# A minibinder against Lygus hesperus riboflavin kinase

The starting design is a 63-residue, three-helix minibinder that lays its third helix across riboflavin kinase from Lygus hesperus. All structures and binding effects described here are computed, and none has been measured.

Target sequence: MEKIVTERKEETVYRTRGTVVHGFGRGSTLLGYPTANIETKAFVETMKGAEYGVYFGWARVVVPQKYQGTSTISEEVFKTVLSFGKSVQFGATDDTLEAYIMHNYDGLFYDYELRVVICGYIRPMQAFASVQELIQAIDSDVRHAESSLTDNAALAALQHDASLM

Starting design: MKKLTEEQIEKAKKEFREKFAENLEKAIEENKDNPEIMKELKGIMSSPSYLIKFQIYIAKLQQ

A model of the two together, with the target as the first chain:
């Protein structure tokens, strides 16, 4: 894994790739809404010492050989909002990396490879007083990611990073 | 499988948001006296995972 430290004080670029696995937290069972995570081994060393929170960047889903011919999943690079946090469901590491890719895929991609370039930090994890405040904050995260990746030439250029190819 | 139009996806997103909010609020109220469940619900309240849940929901509808 390769880590680039920029001259900007609060930004580090992280690059990783890993298998998309099912998220099986209690919230997924309790509310009946499944999630998807990047497998732990893919990001643990890369993000060692990184702040927990919400990040933004570029993501690419790669269709593996065994799904060629049946998969309709796009291999284009899209913007993503990521959550780097702690889960009580995992053993010694307790870390999770979840990615919301800003594309409406027409099928599932569990067991596919996800490649990400994590470009910047949005905010720490926050306990919101209401579900409405949670949703408003997440909408703001998406707008932050969109504007940062569109309006900052250095960050926009990372959509072409060799690690996504 | 059926590909949804952009308009259909936006409508589904609004409906999912409303349902997700209702379900989460109900779960909080029903479990407020259970510390272990409340810890997990607070985790959901701290994360943008709702968008990931919607993304999976939409993908399943089209699969």
């Amino acid at each position: 894994m390769e880590k680039i430290v920029t001259e900007r004080k609060e930004e580090t670029v992280y690059r990783t790739r890993g298998t998309v696995v099912h998220g099986f937290g209690r919230g997924s069972t309790l509310l009946g809404y499944p999630t998807a995570n990047i497998e732990t081994k893919a990001f643990v060393e890369t993000m060692k010492g990184a702040e927990y929170g919400v990040y933004f960047g570029w993501a690419r889903v790669v269709v593996p050989q065994k799904y060629q011919g049946t998969s309709t999943i796009s291999e284009e690079v899209f913007k993503t909002v990521l959550s780097f946090g702690k889960s009580v469901q995992f053993g010694a590491t307790d870390d999770t990396l979840e990615a919301y890719i800003m594309h409406n895929y027409d099928g599932l991609f569990y067991d596919y490879e996800l490649r990400v370039v994590i470009c910047g930090y949005i905010r720490p994890m926050q306990a919101f007083a209401s579900v409405q405040e949670l949703i408003q904050a997440i909408d703001s995260d998406v707008r932050h990611a969109e504007s940062s990746l569109t309006d900052n030439a250095a960050l926009a250029a990372l959509q072409h990073d060799a690690s996504l190819m | 499988m059926k590909k949804l139009t952009e308009e259909q996806i936006e409508k589904a997103k609004k409906e999912f948001r409303e349902k997700f909010a209702e379900n989460l609020e109900k779960a909080i109220e029903e479990n407020k006296d259970n510390p272990e469940i409340m810890k997990e619900l607070k985790g959901i309240m701290s994360s943008p995972s709702y968008l990931i849940k919607f993304q999976i929901y939409i993908a399943k509808l089209q699969q």

Helix 3 runs from target Leu31 and Phe128, past Ile138 and Tyr100, to the loop carrying Leu108. Helix 1 rests against target Tyr33 and Val131, with binder Arg17 forming a salt bridge to target Asp139. Helix 2 reaches target Arg26 and Leu30.

## Around the rim and target Tyr33

The first candidate combines K3R and S47I. Binder Lys3, in the N-terminal loop, forms a salt bridge with target Asp106, while Ser47 on helix 3 only grazes target Ser83, Glu98, Met125 and their neighbors. The pair ranks worse and is dropped. Arginine keeps the salt bridge and isoleucine meets target Ser83 and Met125, but contacts with target Val131 and Val54 are lost elsewhere. Neither substitution can be blamed alone.

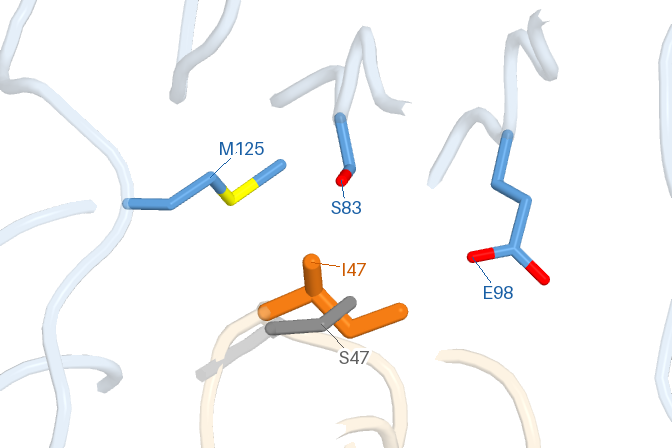
S47I near target Ser83, Glu98 and Met125, with the old side chain gray, the new one orange and target residues blue. Only one of the repeated predictions is pictured each time, with dashes for its possible hydrogen bonds; the description keeps to bonds found in a majority of the models.

N23D changes a helix 1 asparagine that hydrogen-bonds to target Tyr33. It is predicted to strengthen binding, and this candidate becomes the working design. Aspartate keeps the bond and also rests against the tyrosine. A carboxylate may be the better acceptor for the phenolic hydroxyl.

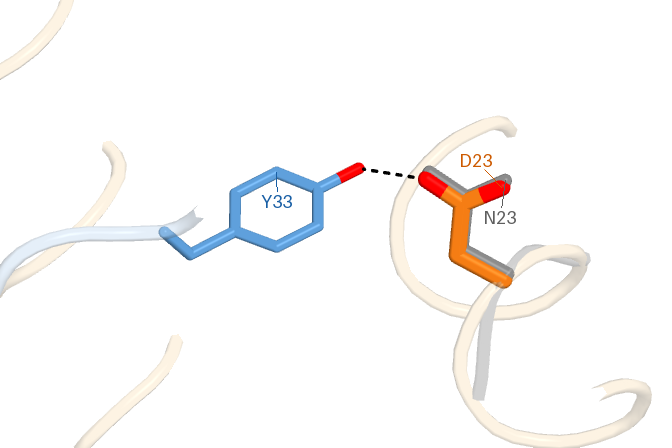
N23D beside target Tyr33.

K13I replaces a helix 1 lysine in glancing contact with target Tyr100. The candidate ranks far worse and is set aside. The binder can no longer be placed reliably on the target, so contacts offer no explanation.

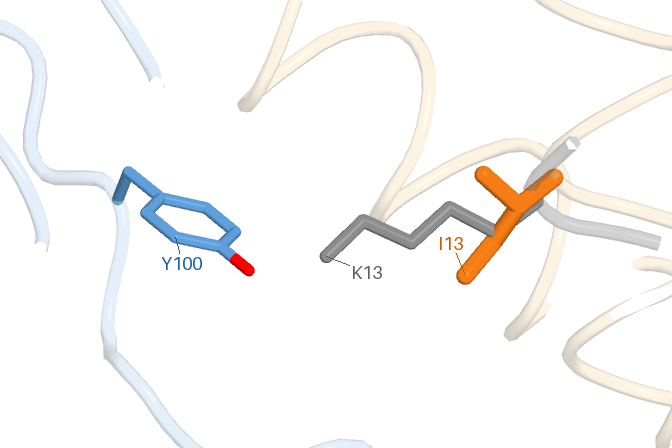
K13I near target Tyr100.

Q62F alters the end of helix 3, where glutamine bonds to the backbone of target Tyr105 and touches Asp106. Predicted binding is essentially unchanged, and glutamine stays. The ring lies against both target residues, perhaps making up for the lost hydrogen bond.

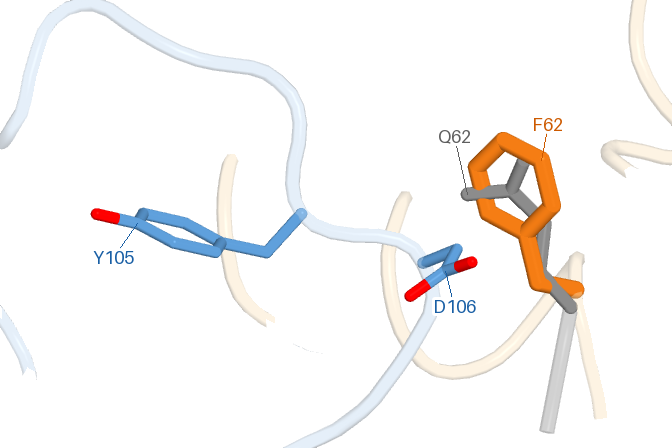
Q62F with target Tyr105 and Asp106.

K53S shortens a helix 3 lysine that leans on target Tyr33 and bonds to its backbone. The substitution is computed to be favorable and joins the working design. Serine still touches the tyrosine but bonds to the backbone of target Pro34, and binder Ile52 gains contact with target Thr35. A small side chain may let the helix settle closer to this loop.

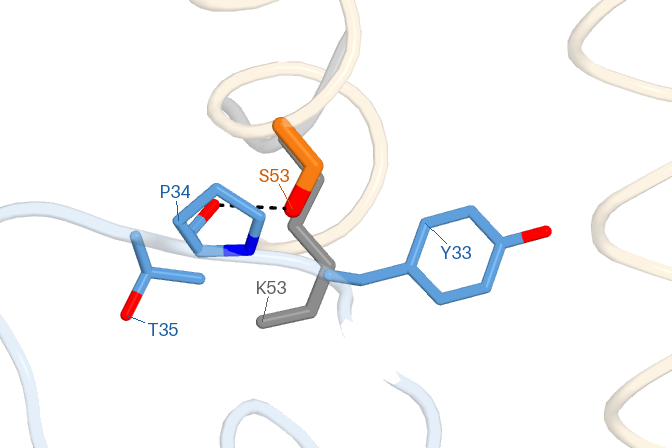
K53S next to target Tyr33, Pro34 and Thr35.

## Helix 3 across the target's strands

I52H puts histidine in place of an isoleucine seated on target Thr35, Glu98, Ala99 and Tyr100. It is predicted to weaken binding greatly, so isoleucine remains. Histidine leaves the strand for target Ala36, Phe109 and a hydrogen bond with Tyr110, while binder Ile56 loses target Thr35. The new bond apparently cannot repay the lost strand packing.

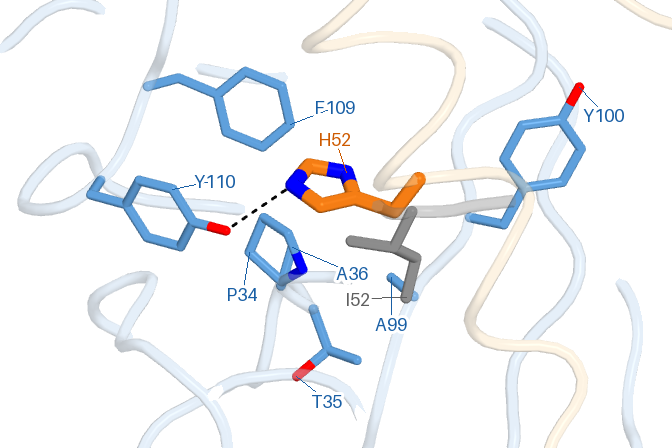
I52H among target Thr35, Ala36, Tyr100, Phe109 and Tyr110.

I52F replaces the same strand-facing isoleucine with phenylalanine. This candidate ranks about level with the working design and is not adopted. The ring keeps all of isoleucine's partners and adds target Ser83, suggesting that nonpolar contact with the strand matters more here than exact size.

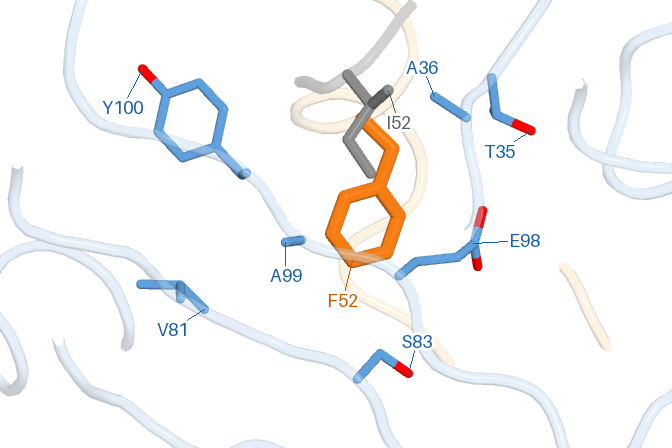
I52F with target Thr35, Ser83, Glu98, Ala99 and Tyr100.

I44D and P48F come together near the start of helix 3. Binder Ile44 touches target Arg26, Gly27 and Leu31, and binder Pro48 sits against target Ser83 and Ile138. The pair is predicted to improve binding, and both are carried forward.

Asp44 faces a different patch, forming a salt bridge with target Arg123, bonding to the Gln126 backbone and touching Met125 and Phe128. Phe48 keeps proline's partners and adds target Val54, Val81 and Leu82. Binder Lys42 gains a backbone hydrogen bond with target Phe128, although binder Met45 loses its contacts in that region. Charge pairing and fuller hydrophobic burial are both plausible reasons, but their contributions cannot be separated.

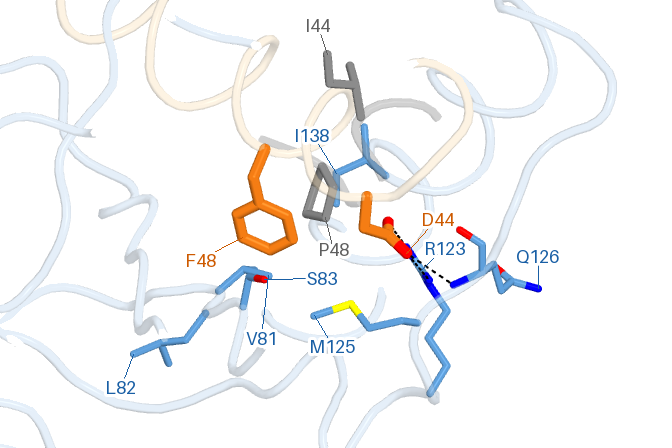
I44D and P48F, with the old binder laid onto the new pose, near target Val81, Leu82, Ser83, Arg123, Met125, Gln126 and Ile138.

L51V trims a leucine lodged among target Tyr100, Ile138 and Val142. It is computed to be unfavorable, and leucine is retained. Valine misses Val142 and the binder shifts, rearranging helix 1 against target Val131. The site seems to need leucine's reach.

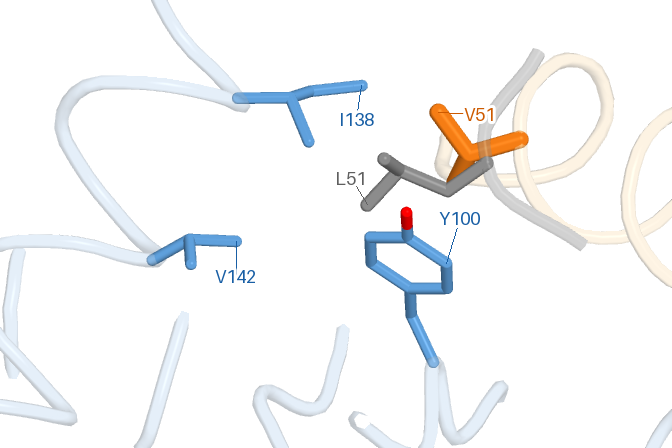
L51V among target Tyr100, Ile138 and Val142.

I56V removes one carbon from a side chain touching target Pro34, Thr35 and Leu108. The candidate ranks worse and is discarded. Valine no longer reaches Thr35. Binder Ser53 regains its bond to the target Pro34 backbone, but this apparently does not offset the looser fit.

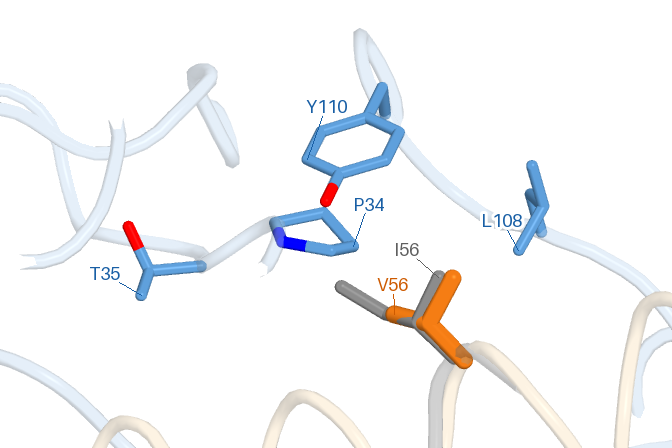
I56V beside target Pro34, Thr35, Leu108 and Tyr110.

## The flanking helices and the target's loops

F20M and Q63F change distant sites. Phe20 on helix 1 lies against target Leu31 and Tyr33, and the binder's terminal Gln63 touches target Gly107. Together they are predicted to impair binding severely, and neither is kept. Methionine holds only Tyr33, Phe63 merely brushes target Asp106, and binder Asp44 loses its salt bridge. These losses may explain the result, though either substitution could be responsible.

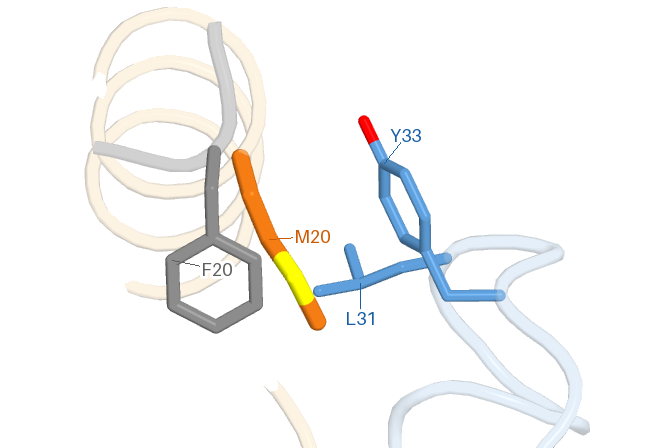
F20M near target Leu31 and Tyr33.

The next candidate pairs I9Q with Q55F. Ile9 on helix 1 contacts target Asn104. Gln55 on helix 3 rests on target Tyr100 and bonds to the backbones of Ile101 and His103. The pair ranks far worse and is dropped. No dependable arrangement of the complex emerges. Phenylalanine cannot make glutamine's side-chain hydrogen bonds, which is one possible cause, but I9Q may also contribute.

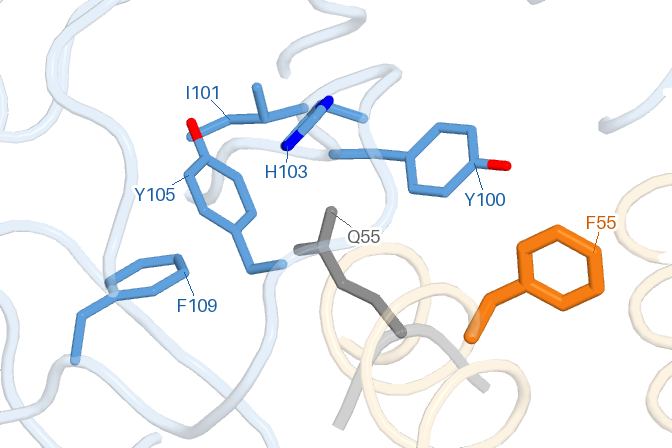
Q55F with target Tyr100, Ile101, His103, Tyr105 and Phe109.

E40Q neutralizes a helix 2 glutamate lying against target Arg26. It is computed to be strongly unfavorable, so glutamate stays. Gln40 instead touches target Leu30 and makes a backbone bond with Gly27. Binder Phe20 and Leu41 lose target Leu31, and the backbone bond to target Phe128 disappears. Negative charge near the arginine may help position this region, even without a modelled salt bridge.

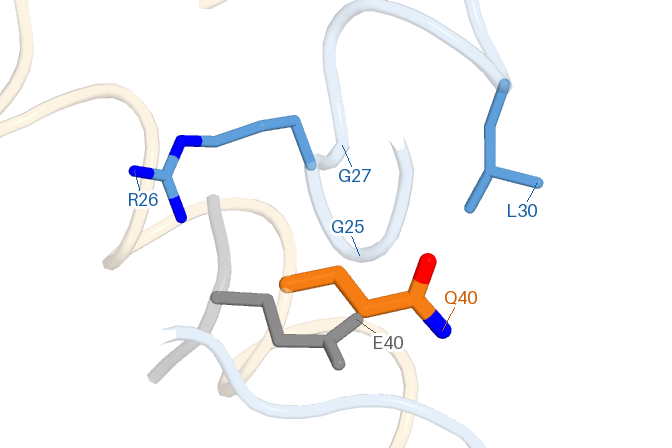
E40Q, with the old binder laid onto the new pose, beside target Gly25, Arg26, Gly27 and Leu30.

K42L and A59T arrive together. Lys42 on helix 2 pairs its backbone with that of target Phe128, and Ala59 on helix 3 sits against target Gly107. The combination is predicted to weaken binding markedly and is not retained. Leucine keeps the bond and adds target Ser130, while threonine adds target Leu108 and a bond to the Tyr105 backbone. However, binder Ile9, Leu41 and Lys60 each lose a contact, so the local gains may come at the expense of the overall fit.

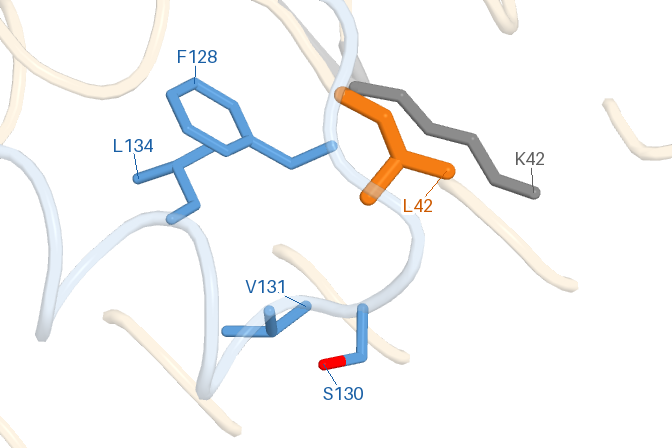
K42L near target Phe128, Ser130, Val131 and Leu134.

## Target Tyr100 and the adjoining loop

L51S places a small polar residue where leucine contacts target Tyr100, Ile138 and Val142. It ranks far worse, leaving the working design as it is. Serine loses Val142, and binder Asp44 ends up near the like charge of target Asp141. Since valine also loses Val142 at a smaller cost, both length and hydrophobicity probably matter.

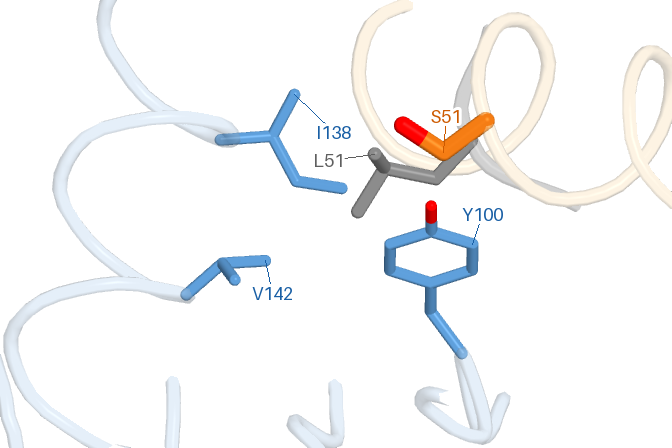
L51S among target Tyr100, Ile138 and Val142.

K3H changes the N-terminal loop lysine, which by now only skims target Asp106. Predicted binding is about the same, and lysine is kept. Histidine makes no persistent target contact, consistent with a position that contributes little in this pose.

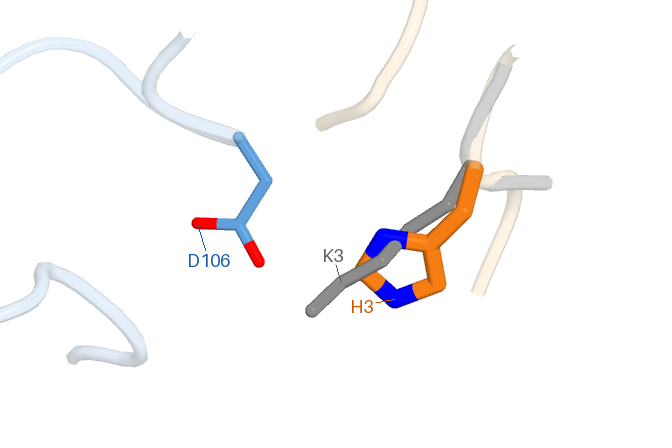
K3H near target Asp106.

## The interface as a whole

The best design carries N23D, I44D, P48F and K53S. It ranks far better than the starting design, and its interface is predicted with confidence.

Final design: MKKLTEEQIEKAKKEFREKFAEDLEKAIEENKDNPEIMKELKGDMSSFSYLISFQIYIAKLQQ

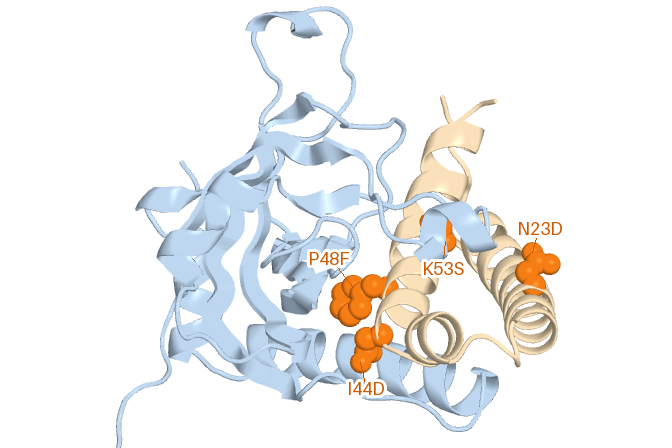
The final complex, with the target pale blue, the binder pale orange and side chains that differ from the start as orange spheres.

The predictions favor a hydrophobic face on helix 3 with enough reach: leucine at 51 extending to target Val142, isoleucine or phenylalanine at 52 on the strand, and isoleucine at 56 meeting target Thr35. They also favor, as a pair, an aromatic ring at 48 against target Val54, Val81 and Leu82, and aspartate at 44 facing target Arg123.

Around this core, they prefer binder Asp23 and a small Ser53 beside target Tyr33, and an acidic residue at 40 near target Arg26. Binder Phe20 and Gln55 look worth preserving, though the evidence comes only from paired substitutions. Positions 3 and 62 appear more tolerant.

The predictions argue against shortening 51 or 56, histidine at 52, glutamine at 40 and isoleucine at 13. An added local contact is no assurance of stronger predicted binding when contacts elsewhere are lost.